# Editing a nanobody against a Rotaria LCCL domain-containing protein

The target is an LCCL domain-containing protein from Rotaria, possibly just one domain of it.

Target sequence: MIKYSFLATTSAVAAPSNMVGYRGNIGQSYIFLVTGSVSGAIWGTNIYTDDSNLGAAAVHAGVIQNNQAGLITVTMLAAQSSYTSTTRYGITSFSYGFWWGSYSITSATG

The site is mostly loops. It includes an aromatic cluster (Trp43, Phe94, Tyr96, Trp99, Trp100) beside the acidic Asp51, a run of small residues from Gly36 to Ala41, and a patch from Ser17 to Arg23.

The binder is a 114-residue nanobody, numbered sequentially rather than by an antibody scheme.

Starting sequence: QVQLQESGGGLVQAGGSLRLSCAASGSGRAHRVYGWYRQAPGKQREFVAISKEIDEYIAGSVKGRFTISRDNAKNTVYLQMNSLEPEDTAVYYCNVLPLLFQYWGQGTQVTVSA

Here is the predicted structure of the unmutated complex.
């Protein structure tokens, strides 16, 4: 059993299921330990609506694999006028029109 | 804080139907997004149906069999489950916006027998 070391970084917190609670913090980045999923609902490609499931968006963005626990960096972005559907890494995102808040995901190193 | 109470689960034979309800209390405002999710033993929690503003999104595994609806006056979302299969056996959970969706209530058990 490999013990996670995310508690060794002062900025990692328990992951929320989506980023709605962080809406309005445009340009702020947060580090979470998430488990990748192909079973969550997501809207967009590379930029996701802030109610998109975080673990599924992380897989779709190519940052972690399905069922993999990993640290991700989530950056809050402004409202977008549209979100594009694609299929990547075993999960299909939905399209959408205007939505109030968004985020992007990159691999985290701390 | 928003409180969520799922109900309507039970034991049903394959081919049968159930209607789940989720009452959301504690906020006083209508919610823009409601979701239904399920988790079977040993599996990840998966999305089932989402009502997002005026749009609906149904998971492919249940498309054509399940529908989502809401009653904004009662702050309640429903999941109509038709043509149930044993693979639909799971605990079903609801969730709402605008709050962080880190809380999962007890859910409601749906068991579909062959």
């Amino acid at each position: 059993m490999i013990k996670y070391s995310f508690l060794a970084t002062t900025s990692a917190v328990a992951a929320p299921s989506n980023m709605v609670g962080y809406r309005g913090n445009i340009g702020q980045s947060y580090i979470f330990l998430v488990t990748g999923s192909v079973s969550g609902a997501i809207w967009g490609t590379n930029i996701y609506t802030d109610d998109s499931n975080l673990g599924a968006a992380a897989v779709h963005a190519g940052v972690i694999q399905n069922n993999q626990a990993g640290l991700i960096t989530v950056t809050m972005l402004a409202a977008q006028s549209s979100y594009t559907s694609t299929t990547r890494y075993g999960i299909t995102s939905f399209s959408y029109g205007f939505w109030w808040g968004s985020y992007s995901i990159t691999s985290a190193t701390g | 804080q928003v409180q969520l109470q799922e109900s309507g689960g039970g034991l049903v034979q394959a081919g049968g139907s159930l209607r789940l309800s989720c009452a959301a209390s504690g906020s006083g405002r209508a919610h823009r997004v409601y979701g239904w999710y399920r988790q079977a033993p040993g599996k990840q929690r998966e999305f089932v149906a989402i009502s997002k503003e005026i749009d609906e999104y149904i998971a492919g595994s249940v498309k054509g069999r399940f529908t989502i609806s809401r009653d904004n006056a009662k702050n309640t979302v429903y999941l109509q489950m038709n043509s149930l299969e044993p693979e639909d056996t799971a605990v079903y959970y609801c969730n709402v916006l605008p709050l962080l969706f880190q809380y999962w209530g007890q859910g409601t058990q749906v068991t579909v027998s062959a």

All structures and outcomes here are computed rather than measured, so real binding may differ. Each variant is made from the running best, initially the starting design, and compared with it.

## CDR2 and CDR1 around target Trp43 and Asp51

We begin with isoleucine 50 to leucine in the binder's CDR2, where Ile50 rests against target Trp43. Put simply, the edit is predicted to make this binder stick much less tightly. The model cannot place the variant reliably. The two side chains are the same size, so the position of the branch probably matters.

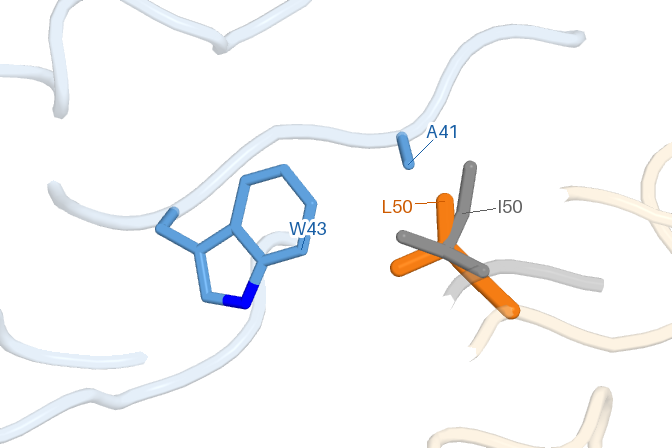
Isoleucine 50 to leucine, with the old side chain gray, the new one orange, and target Ala41 and Trp43 blue. Here and below, any dashes link polar atoms that lie close in one sampled model; the text goes by what most predictions agree on, which may be fewer bonds.

Lysine 52 to glycine removes a side chain that lies against target Trp43, Tyr96 and Trp99 and forms a salt bridge with Asp51. In predicted binding, the advantage goes to the running best by a wide margin. No dependable complex emerges, plausibly because glycine supplies neither the charge nor the hydrocarbon stem.

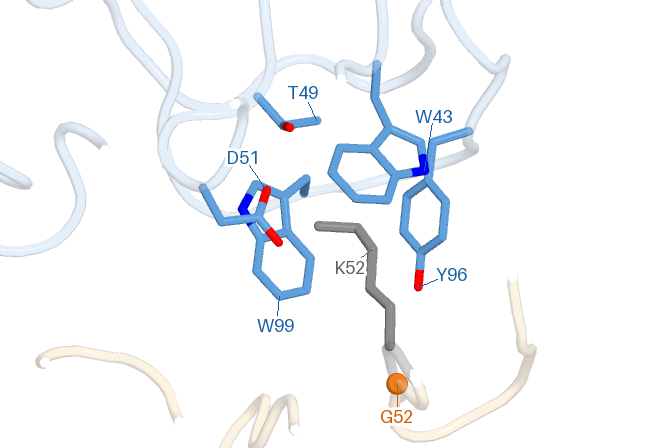
Lysine 52 to glycine, overlaid on the earlier pose, with target Trp43, Asp51, Tyr96 and Trp99.

Lysine 52 to histidine offers those same target aromatics and Asp51 a ring instead. From what the model says, this likely diminishes binding sharply. The binder's placement becomes uncertain. Histidine is shorter and mostly neutral, so it probably cannot replace the salt bridge.

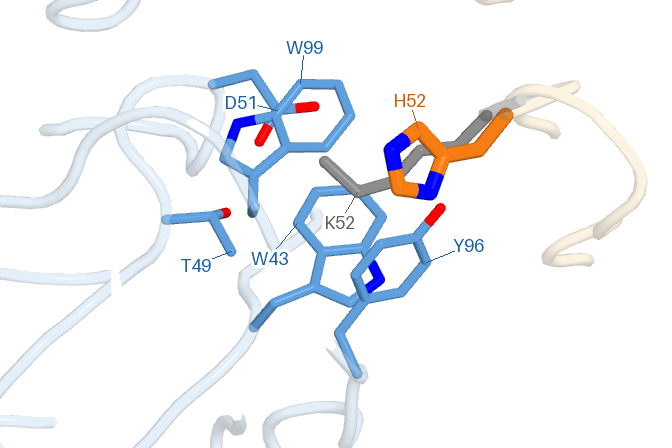
Lysine 52 to histidine, overlaid on the earlier pose, with target Trp43, Asp51, Tyr96 and Trp99.

In CDR1, valine 33 to tyrosine enlarges a residue that touches target Trp99. With this edit in place, the binder is expected to bind worse. Tyr33 only grazes target Trp43 and Asp51, while binder Glu46 and Phe47 lose contact with target Ser39 and Gly40, respectively. The ring may nudge the whole nanobody out of position.

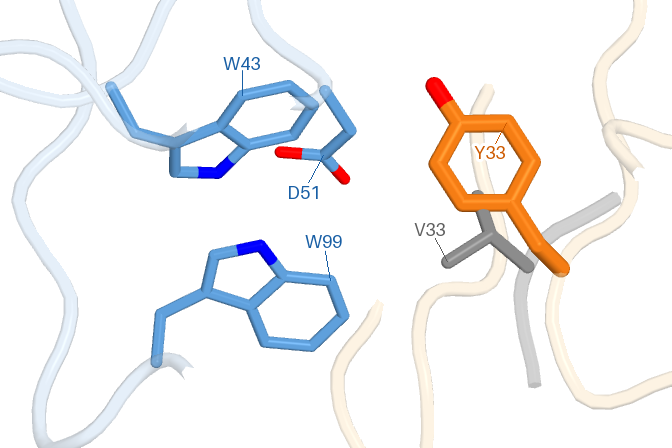
Valine 33 to tyrosine, with target Trp43, Asp51 and Trp99.

Lysine 52 to arginine keeps the positive charge that pairs with target Asp51 among the aromatics. Relative to the running best, it makes a far poorer predicted binder. No convincing docking results, which suggests that charge is not enough: arginine's broad, flat head may not fit where lysine's compact amine does.

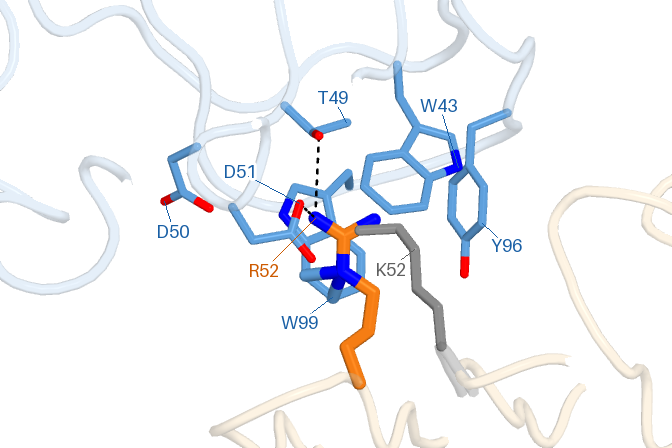
Lysine 52 to arginine, with target Trp43, Asp51, Tyr96 and Trp99.

## CDR2 along the target's aromatic cluster

Tyrosine 57 to phenylalanine takes the hydroxyl off a ring nestled against target Trp43, Phe94 and Tyr96. In short, the modelled binder sticks more tightly, and this variant becomes the running best. Phe57 has the same partners, so the contacts don't explain the gain. Perhaps the hydroxyl is costly to bury.

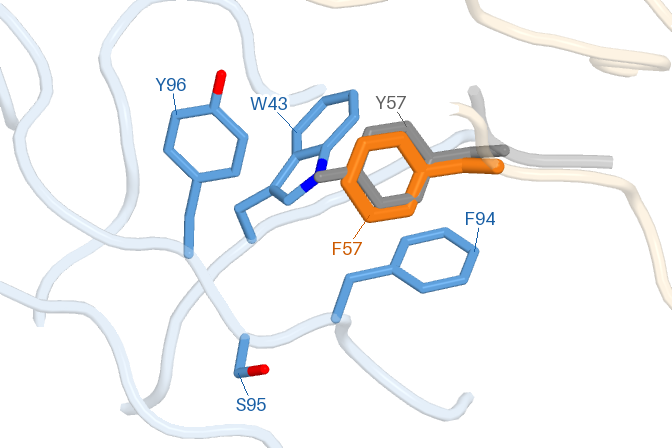
Tyrosine 57 to phenylalanine, with target Trp43, Phe94 and Tyr96.

Glutamate 53 to alanine shortens a side chain that leans on target Trp99. On computed binding, the running best has the advantage. Ala53 merely brushes target Tyr96, and binder Gln44 loses its hydrogen bond to target Ser37. Alanine seems too short to reach the tryptophan.

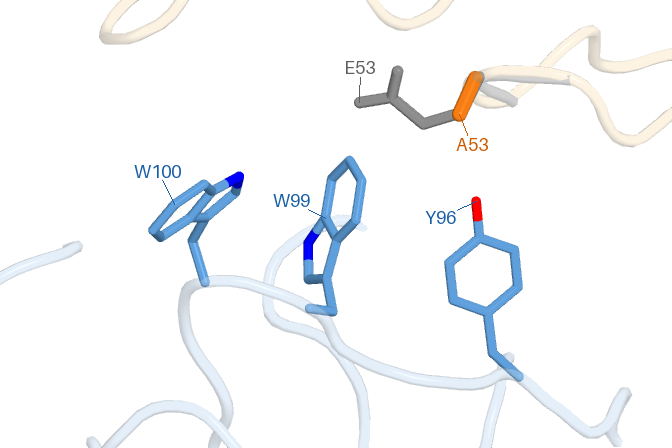
Glutamate 53 to alanine, with target Tyr96, Trp99 and Trp100.

Phenylalanine 57 to leucine swaps the ring touching target Trp43, Phe94 and Tyr96 for a branched hydrocarbon. Going by the model, binding likely falls steeply. The variant has no well-defined placement, suggesting that this spot needs a flat aromatic face as well as hydrophobicity.

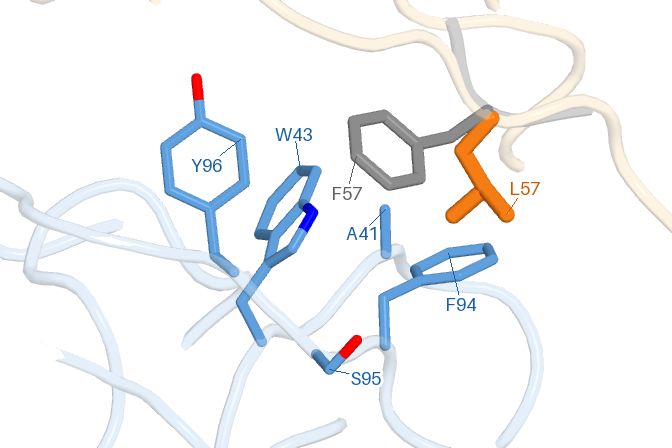
Phenylalanine 57 to leucine, overlaid on the earlier pose, with target Trp43, Phe94 and Tyr96.

Lysine 52 to arginine comes up again, now alongside Phe57. Here Lys52 has its earlier contacts plus a backbone hydrogen bond to target Tyr96. With arginine in place, the binder is predicted to bind far worse. Its position is again unresolved, so the presumed shape mismatch seems to persist.

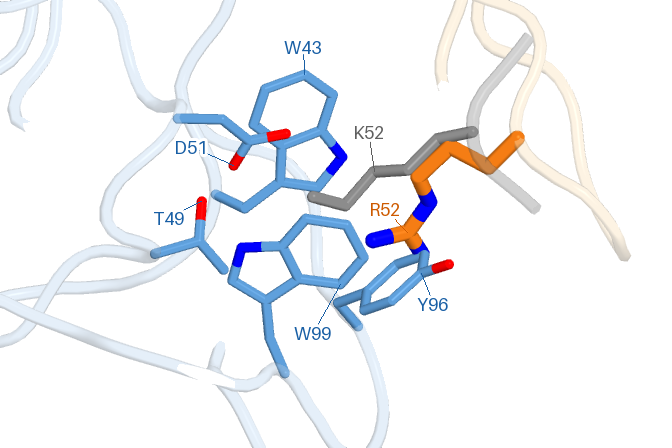
Lysine 52 to arginine, overlaid on the earlier pose, with target Trp43, Asp51, Tyr96 and Trp99.

Isoleucine 50 to threonine keeps the branching next to the backbone but puts a smaller, polar group by target Trp43. Compared with the running best, this is a much poorer binder in the prediction. The model settles on no clear complex. Together with the leucine result, this suggests that both shape and nonpolar bulk count.

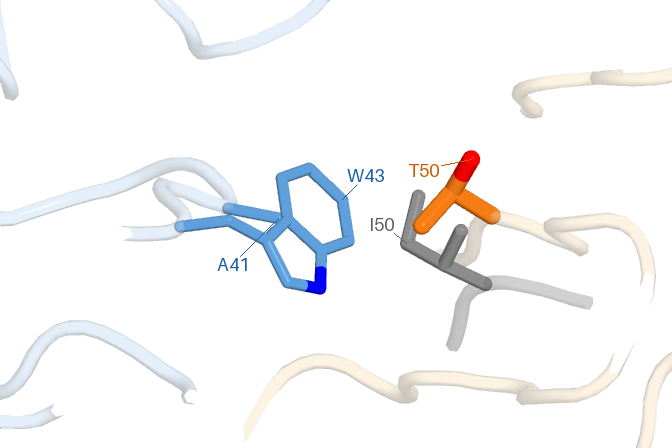
Isoleucine 50 to threonine, with target Ala41 and Trp43.

Lysine 52 to glutamine puts a neutral amide where the amine meets target Asp51 and the surrounding rings. Simply put, the binder is expected to stick far less tightly. No trustworthy arrangement appears. Glutamine can hydrogen bond, but probably cannot make up for the salt bridge or any cation–π attraction, the pull between a positive charge and an aromatic face.

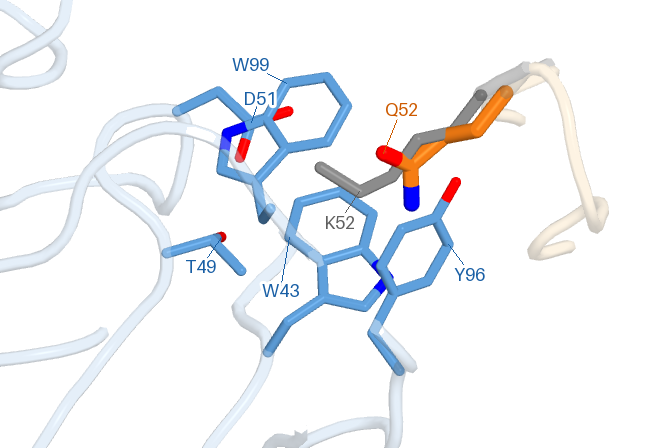
Lysine 52 to glutamine, overlaid on the earlier pose, with target Trp43, Asp51, Tyr96 and Trp99.

Glutamate 53 to methionine replaces the acid lying on target Trp99 with a long nonpolar chain. In predicted binding, the advantage goes to the variant, which becomes the running best. Met53 touches both target Trp99 and Trp100, and binder Arg32 also meets Trp100. A flexible, sulfur-containing chain likely suits these rings better than a carboxylate.

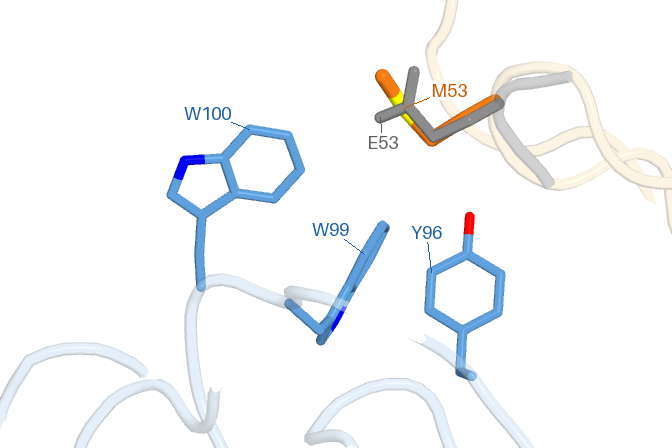
Glutamate 53 to methionine, with target Tyr96, Trp99 and Trp100.

## The CDR3 edge and the aromatic centre

In CDR3, leucine 99 to isoleucine alters a residue that only skims target Val20 and Arg23. By the model's account, this likely has no real effect on binding, and Leu99 stays. Ile99 makes the same faint contacts, presumably too loose for branching to matter.

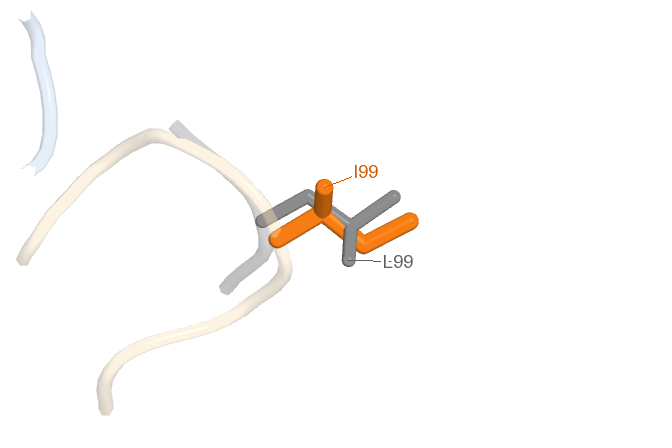
Leucine 99 to isoleucine, with no target residue close enough to draw.

Phenylalanine 57 to tyrosine restores the hydroxyl beside target Trp43, Phe94 and Tyr96, now with binder Met53 present. With tyrosine back, the modelled binder binds much worse. The ring keeps its partners, but Met53 loses target Trp99, and hydrogen bonds vanish from binder Asp55 to target Tyr96 and from binder Gln102 to target Ser17. Accommodating the hydroxyl may shift the wider interface.

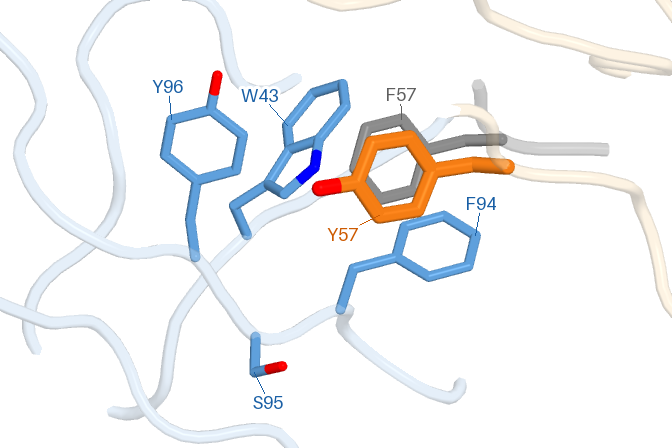
Phenylalanine 57 to tyrosine, with target Trp43, Phe94 and Tyr96.

Lysine 52 to tyrosine introduces a large ring where lysine sits among the target's aromatics and pairs with its Asp51. Relative to the running best, the computed result is a far poorer binder. Its docking is uncertain, probably reflecting both lost charge and crowding.

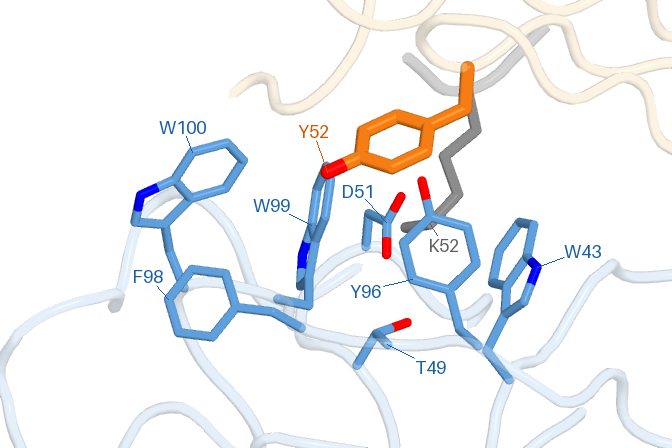
Lysine 52 to tyrosine, overlaid on the earlier pose, with target Trp43, Asp51, Tyr96 and Trp99.

Valine 33 to tyrosine returns, now with Met53 and Phe57 present and Val33 still against target Trp99. In plain terms, the binder is predicted to stick much less tightly. Tyr33 presses on target Asp51 instead. Binder Arg32 leaves target Trp100, binder Glu46 leaves target Ser39, and binder Gln44 loses its hydrogen bond to the backbone of target Gly36. Again, the ring looks too bulky.

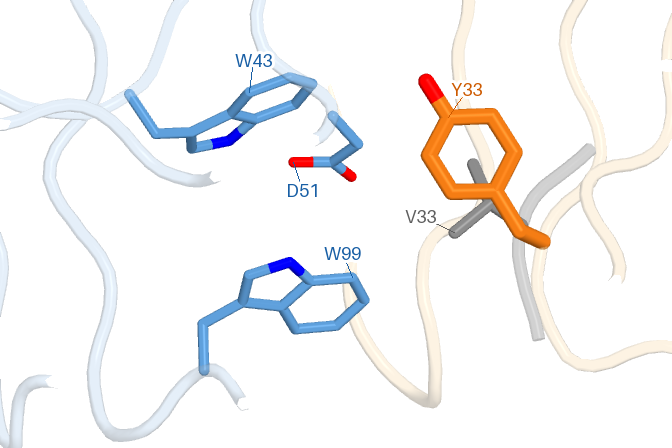
Valine 33 to tyrosine, with target Trp43, Asp51 and Trp99.

Proline 98 to leucine changes a CDR3 residue in glancing contact with target Val20. On modelled binding, the variant has the advantage and becomes the running best. Leu98 itself makes no consistent target contact. Binder Leu100 gains target Arg23, while binder Leu97 loses target Val20 and binder Gln44 its hydrogen bond to target Ser37. These mixed changes don't explain the gain, though removing proline may let the loop settle differently.

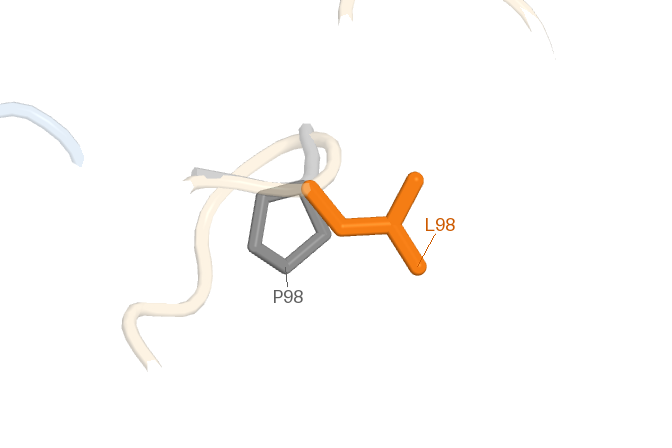
Proline 98 to leucine, with no target residue close enough to draw.

Phenylalanine 57 to isoleucine sets a branched aliphatic chain where the ring meets target Trp43, Phe94 and Tyr96. From what the model says, this likely diminishes binding greatly. As with leucine, no reliable complex forms, consistent with a need for ring-to-ring packing.

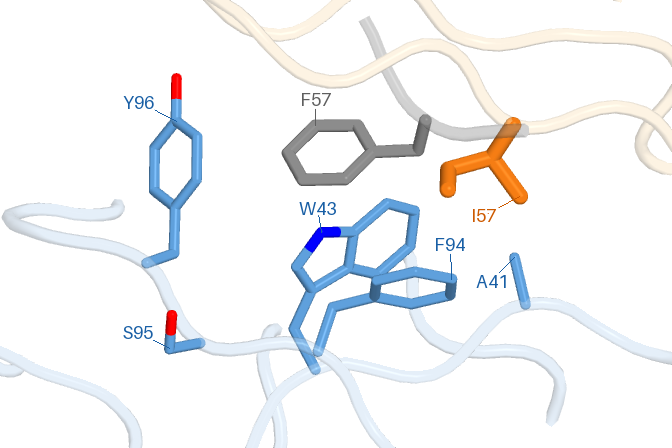
Phenylalanine 57 to isoleucine, with target Trp43, Phe94 and Tyr96.

## The whole interface

The overall best design carries tyrosine 57 to phenylalanine, glutamate 53 to methionine and proline 98 to leucine. It is predicted to bind far better than the start, with a confidently modelled interface.

Final sequence: QVQLQESGGGLVQAGGSLRLSCAASGSGRAHRVYGWYRQAPGKQREFVAISKMIDEFIAGSVKGRFTISRDNAKNTVYLQMNSLEPEDTAVYYCNVLLLLFQYWGQGTQVTVSA

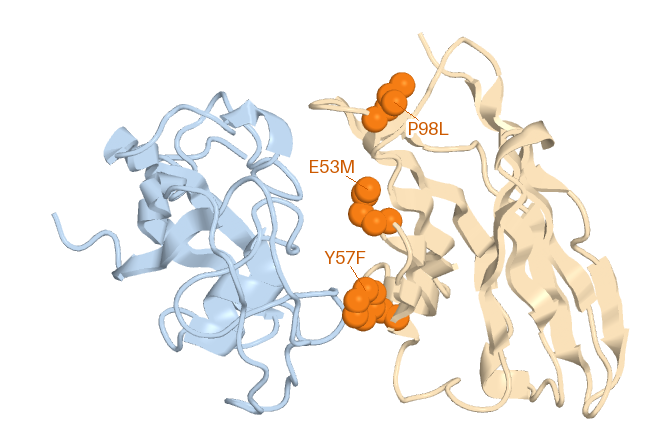
The final complex, with the target pale blue, the binder pale orange, and side chains that differ from the start as orange spheres.

The predictions favor a CDR2 closely fitted to the target's aromatic cluster. That means isoleucine at 50 against target Trp43, lysine at 52 reaching among the rings to target Asp51, a long nonpolar chain at 53 across target Trp99 and Trp100, and an aromatic ring without a hydroxyl at 57. They also prefer compact valine to tyrosine at binder position 33, and leucine to proline at 98.

In the modelled complex, framework residues Gln44, Glu46 and Phe47 hold the target's Gly36 to Ala41 stretch, binder Asp55 hydrogen bonds to target Tyr96, and binder Leu100 and Gln102 meet the target's Ser17 to Arg23 patch, though no variant tests these positions. The predictions argue against replacing binder Ile50 or Lys52, even conservatively, and against a bulky ring at 33, a very short side chain at 53, or an aliphatic one at 57.